The target was the transcription regulator PadR N-terminal domain-containing protein from Actinomycetes.

Target sequence: MSASSSLREPSYYILAALLDGPMHGYAIIKHAAQASQGRVNLAVGTLYGALDRLAGEGRVSVDREEIVEGRTRRYYRLTDLGRQALIAEASRMQHAAGVVFRRLATPIVGPA

Starting minibinder sequence: PSFEEIKEMLLDMPDGMAEEGELNEEEMKELLLKMLNEFRSNLTDEQFQAIKDMLQKETEEYFKKKNQ

A model of the two together, with the target as the first chain:
Amino acid sequence: MSASSSLREPSYYILAALLDGPMHGYAIIKHAAQASQGRVNLAVGTLYGALDRLAGEGRVSVDREEIVEGRTRRYYRLTDLGRQALIAEASRMQHAAGVVFRRLATPIVGPA
Amino acid sequence: PSFEEIKEMLLDMPDGMAEEGELNEEEMKELLLKMLNEFRSNLTDEQFQAIKDMLQKETEEYFKKKNQ
């Protein structure tokens, strides 16, 4: 990415949920809540709005649609672009956390 | 979102909940109703009740099959 725009936290956890393979909506909601330790609780409308935006950005796609007892069941998958965006954001966060934790690991120097 | 879009989004949820296997019948009905209420202002009373009835029927049918 030439631009350094970061993923919003809900989008980060949606993409992360898809690392293990294609999922349909409820599974994404559940996995995002678990991975975020309850910080990201996606409302249904928010989930599908985010999926539409991510799909428009090429970061998510429909993996398959099935007709089950007259209903459409849709599974979403992570694209290569989505994977790249997720990894870039995770790397940025790891670096940012390192700024704090390296300072905290500095030895305390005091009078002996 | 339109009535049909809301219906499509919400009727996608029971199958996913069933596949995860963590909820009993009452818990599933409660969660689906909570999700339906997210759209309360987008729906007439008739539309709201229609979706509610569909979600309840779907849940009851799933657990009826599971108890066989």

All structures and outcomes below are model-based predictions, and none was tested experimentally.

## Mutant 1

Of E8D+E22Y+L31E and the parent sequence (the best design so far), the better predicted binder was the parent. Binder E8 in helix 1 and E22 in the following loop had formed salt bridges with target R74 and K30, while L31 in helix 2 had packed against target Y26. No replacement kept a steady contact, so any of these losses could have contributed.

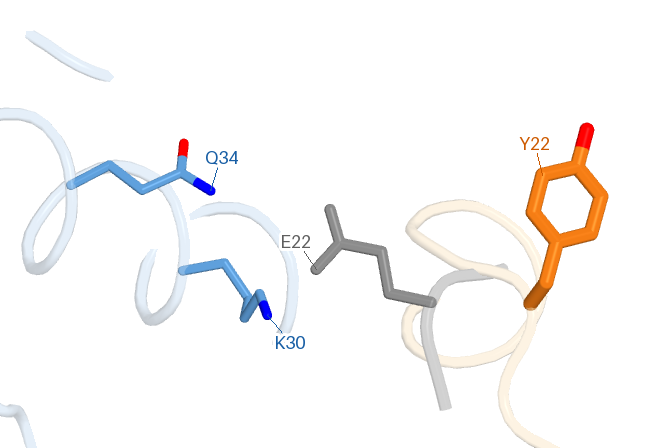
E22Y beside target K30 and Q34, with the old side chain gray, the new one orange and target residues blue. Here and below, any dashes link polar atoms that lie close in one sampled model; a bond that most other predictions lack is treated as absent in the text.

## Mutant 2

With L31Q+T59V+K65R, the target was predicted to be held about equally tightly. Binder Q31 only grazed target Y26, suggesting that close packing there was dispensable. In helix 3, position 59 made no steady contact before or after, and R65 preserved the salt bridge to target E69. The edits were not kept.

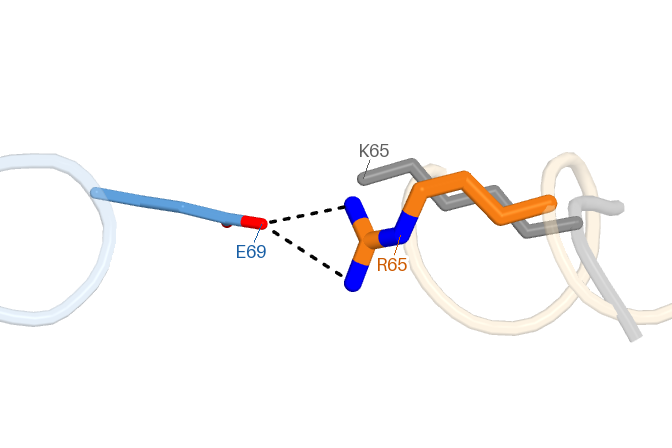
K65R beside target E69.

## Mutant 3

Where M17P+E20D+L23M was made, predicted affinity fell sharply, and no reliable complex was modelled. In binder helix 1, M17 and E20 had packed against target Y26, with E20 also pairing with target K30; loop residue L23 had only brushed that tyrosine. Proline lacks a backbone amide hydrogen and may have disrupted the helix.

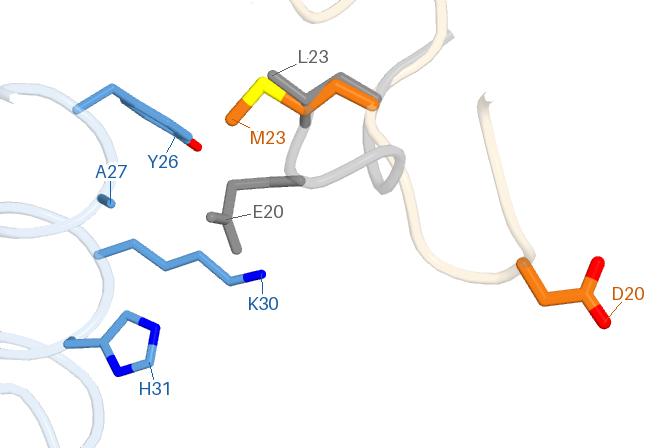
E20D+L23M laid onto the parent's pose, near target Y26, A27 and K30.

## Mutant 4

Between D12H+E22K and the parent sequence, the parent was by far the better predicted binder. The mutant's placement was uncertain. Binder D12 in helix 1 had hydrogen-bonded to target Y48, and E22 had paired with target K30. Removing both acids, and putting a lysine opposite a lysine, probably suited this basic surface poorly.

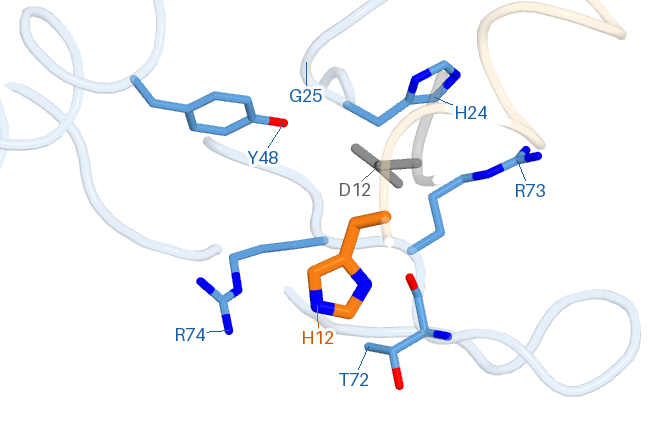
D12H near target Y48, R73 and R74.

## Mutant 5

Had E19W+E22G been adopted, the target would have been held far more weakly, according to the prediction. Binder E19 in helix 1 had hydrogen-bonded to target H24 and formed a salt bridge with target R73. Neither tryptophan there nor glycine at 22 could pair with a positive charge, which may explain why no dependable binding mode emerged.

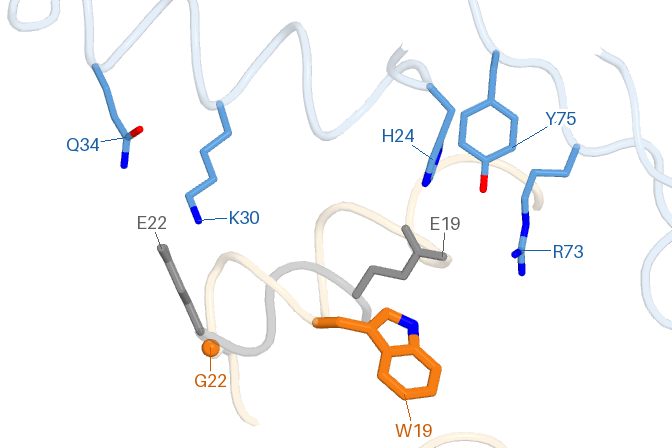
E19W+E22G laid onto the parent's pose, near target H24, K30 and R73.

## Mutant 6

With L10K+K65L, computed affinity dropped steeply, leaving the docking unresolved. The edits put a charge where binder L10 in helix 1 had packed against target V44, and removed the charge with which K65 had paired with target E69. Either mismatch could have been responsible.

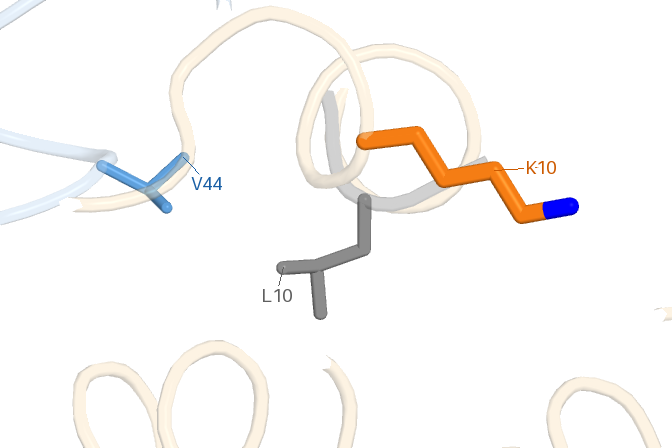
L10K laid onto the parent's pose, beside target V44.

## Mutant 7

Of L11E+L31I+M35A and the parent sequence, the parent was expected to bind much better, and the mutant could not be placed reliably. Binder L11 in helix 1 had lain against target R71; in helix 2, L31 had touched target Y26, and M35 both Y26 and V44. Shrinking M35 and charging position 11 plausibly removed useful hydrophobic packing.

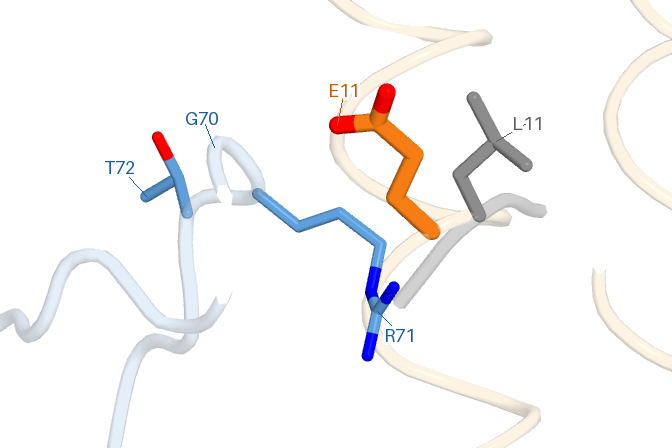
L11E near target G70, R71 and T72.

## Mutant 8

Carrying M13F+E20Y, the binder was predicted to hold the target much more weakly, with no well-defined complex. Binder M13 in helix 1 had nestled among target G25, Y26, I29 and Y48. A rigid ring may have fitted this pocket less well than flexible methionine, although the accompanying loss of the acid at 20 prevented a firm assignment.

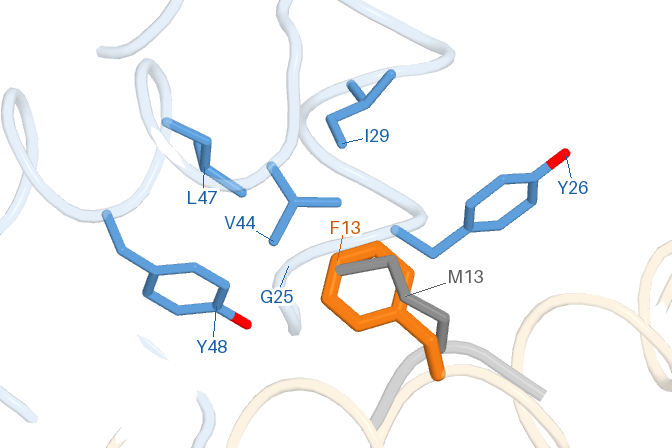
M13F among target G25, Y26, I29 and Y48.

## Mutant 9

Where P14L+E61K+K65R was made, predicted affinity climbed substantially. Binder positions 14 in helix 1 and 61 in helix 3 had no steady target contact before or after, while R65 added packing to its salt bridge with target E69. Elsewhere, binder E22 gained a hydrogen bond to target Y26, D15 lost its contacts with target R73, and E20 stopped packing against target K30.

These shifts did not readily explain the gain, and K65R had already appeared in a neutral mutant. Replacing proline may have steadied helix 1. This mutant became the parent sequence.

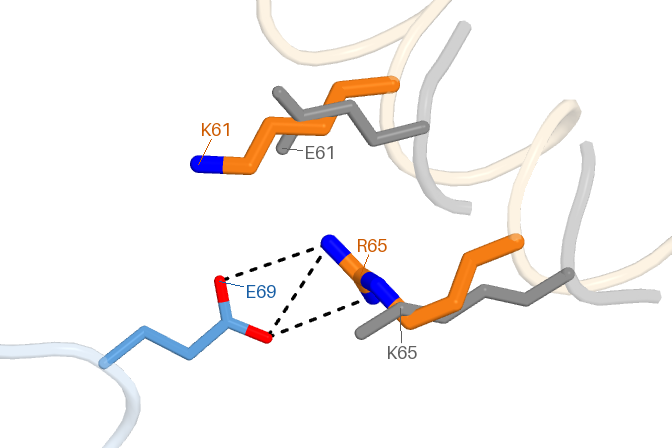
K65R and E61K near target E69.

## Mutant 10

Between M13R+L23Q and the new parent sequence, the predictions strongly favored the parent. Binder M13 had filled the pocket lined by target G25, Y26, I29, V44 and Y48, whereas L23 had scarcely reached target Y26. No trustworthy complex was obtained, most plausibly because burying arginine in a nonpolar site is costly.

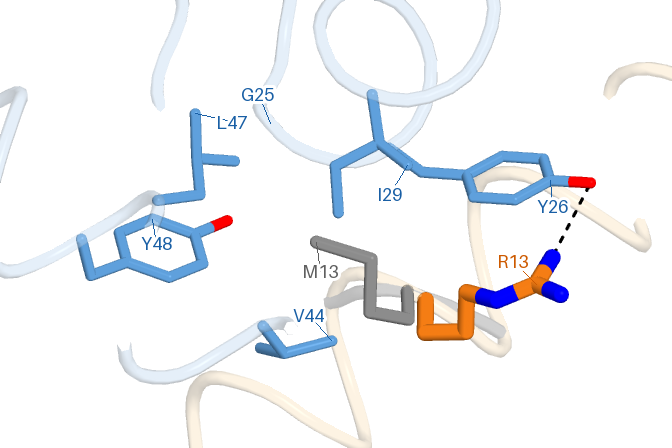
M13R among target Y26, I29, V44 and Y48.

## Mutant 11

With D12Y+M13A+E19D, the target was expected to be held far more weakly, and the binder's position was indeterminate. The edits replaced the binder aspartate bonded to target Y48, truncated the pocket-filling methionine and shortened the acid paired with target R73. An underfilled pocket was a likely contributor, but was not tested alone.

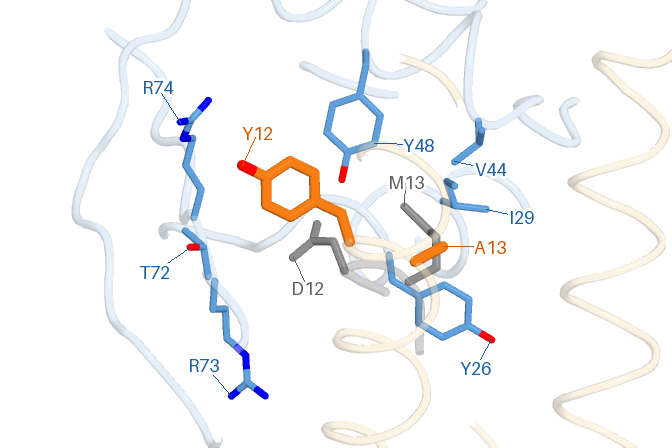
D12Y+M13A near target Y26, I29, V44 and Y48.

## Mutant 12

Where D15F+E20F was made, modelled affinity slipped. In binder helix 1, position 15 exchanged a salt bridge with target R71 for packing against target R73. Binder F20 lay against target H24, Y26, A27 and K30, but lacked the glutamate's hydrogen bond to H24 and salt bridge to K30. Binder E22 also lost its hydrogen bond to target Y26. The added packing apparently did not repay the lost polar interactions.

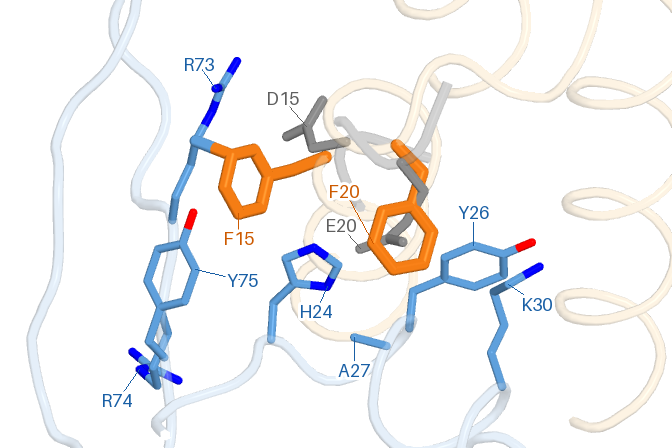
E20F and D15F near target H24, Y26, K30 and R73.

## Mutant 13

Of E19Q+M35V and the parent sequence, the parent was the far better predicted binder. Binder Q19 hydrogen-bonded to target R73 and Y75 in place of the salt bridge and packing with R73, while V35 still touched target V44. The lost charge may have mattered, as may the introduction of a β-branched residue into helix 2.

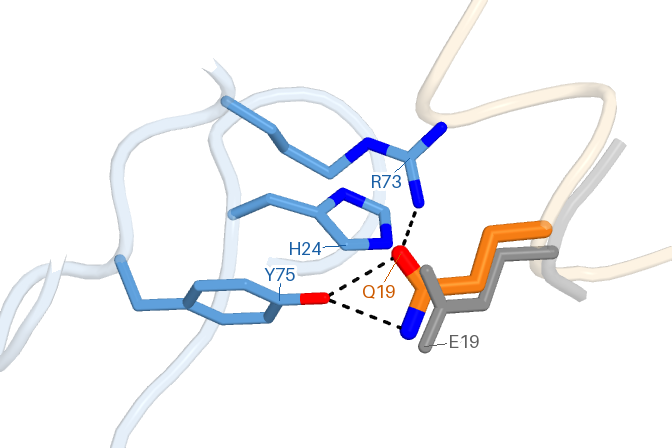
E19Q near target H24, R73 and Y75.

## Mutant 14

With M9W+D12E, the target was predicted to be held more tightly. In binder helix 1, W9 kept the methionine's contacts with target V44 and Y48 and also covered G45, where the absence of a side chain probably left room for the ring. The longer binder E12 retained the hydrogen bond to target Y48 and reached target R74 to form a salt bridge. Either edit could have helped, even though binder R65 lost its salt bridge to target E69. Both were carried into the parent sequence.

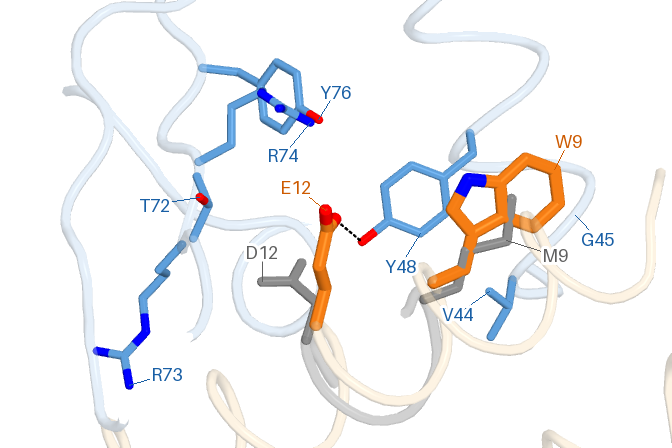
D12E and M9W near target V44, G45, Y48 and R74.

## Mutant 15

Where E20I+L23M was made, predicted affinity was roughly preserved. Binder I20 still packed against target Y26 but gave up the contacts with target H24 and K30, while M23 sat more firmly on the tyrosine than leucine had. Either the new packing compensated or the polar contacts at 20 contributed little. The parent sequence was retained.

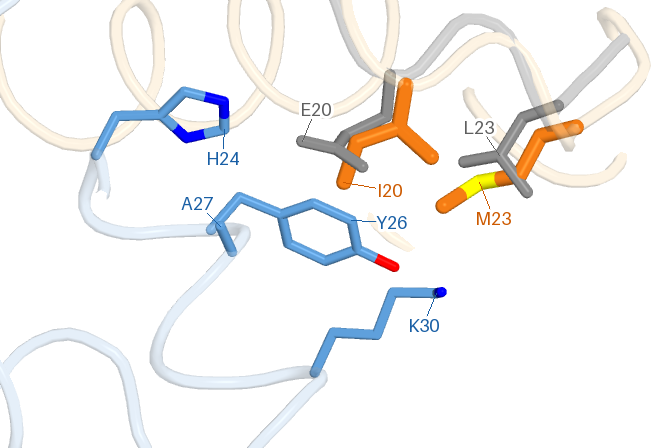
E20I+L23M near target H24, Y26 and K30.

## Mutant 16

Between L10A+L14I+M17A and the parent sequence, the parent was expected to bind much better. Binder A10 no longer reached target V44, I14 lost a marginal contact with target R71, and A17 still touched target Y26. Binder E8 and D15 gained salt bridges to target R74 and R73, and E38 gained a hydrogen bond to the target G45 backbone. These apparently could not offset the smaller hydrophobic surface of helix 1.

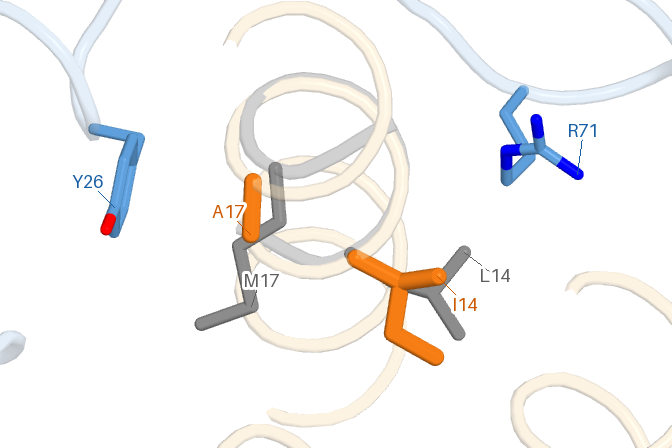
M17A and L14I near target Y26 and R71.

## Mutant 17

Had W9M+L14D+G16W been adopted, the predicted hold on the target would have been far weaker. Binder M9 no longer covered target G45, and E12 lost its hydrogen bond to target Y48. Binder D14 and D15 gained salt bridges to target R71 and R73, while W16 in helix 1 packed against target H24, R73 and Y75, where glycine had barely met the surface. The contacts alone did not explain so large a decline; the bulky ring may have displaced the helix.

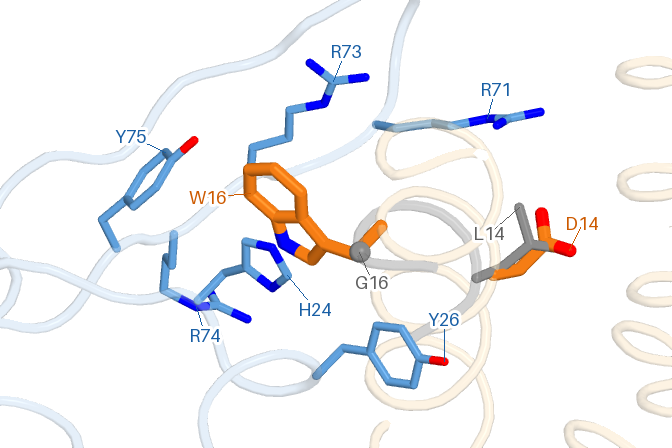
G16W and L14D near target H24, R71, R73 and Y75.

## Mutant 18

Where L14R+M17L+F39H was made, computed affinity fell markedly. Binder R14 paired with target E69 but lay close to the like-charged target R71, and L17 kept the contact with target Y26. In helix 2, H39 replaced packing against target V44 and G45 with a hydrogen bond to the G45 backbone, and L31 lost touch with target Y26. Charge repulsion and reduced nonpolar packing were both plausible causes.

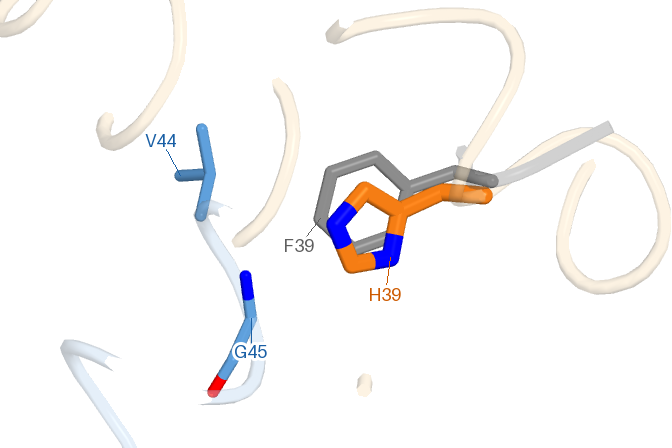
F39H beside target V44 and G45.

## Final design and target preferences

The best design was mutant 14, carrying M9W+D12E+P14L+E61K+K65R. It was predicted to bind far better than the starting minibinder, with a confidently modelled interface.

Final sequence: PSFEEIKEWLLEMLDGMAEEGELNEEEMKELLLKMLNEFRSNLTDEQFQAIKDMLQKETEKYFKRKNQ

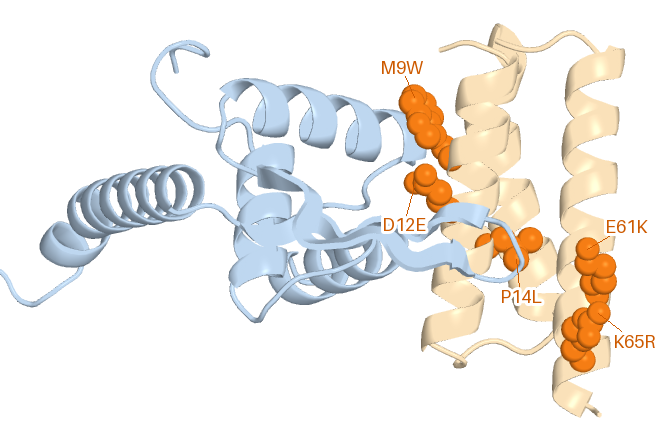
The final complex, with the target pale blue, the binder pale orange and side chains that differ from the start as orange spheres.

Because edits were always combined, preferences at single positions remained inferences. The predictions favored a hydrophobic face over target Y26, I29, V44, G45 and Y48. On the binder, this meant flexible methionine in the pocket at 13, aromatic rings at 9 and 39, and sizeable nonpolar side chains at 10, 17 and 35.

Around that face, they favored binder acids opposite the target's basic residues: E12 at R74 and Y48, D15 at R71, E19 at R73 and E22 at K30. Binder L11 and E58 also engaged target R71, and E38 hydrogen-bonded to the target V44 backbone. Leucine at binder position 14 accompanied the largest gain despite making almost no contact, while positions 20, 23 and 31 tolerated some change.

The predictions argued against shrinking or charging the hydrophobic anchors, removing the acids at binder positions 12, 15, 19 or 22, introducing proline into helix 1, or adding bulk at binder G16. Extra contacts at the rim did not rescue mutants that had lost nonpolar packing at the center.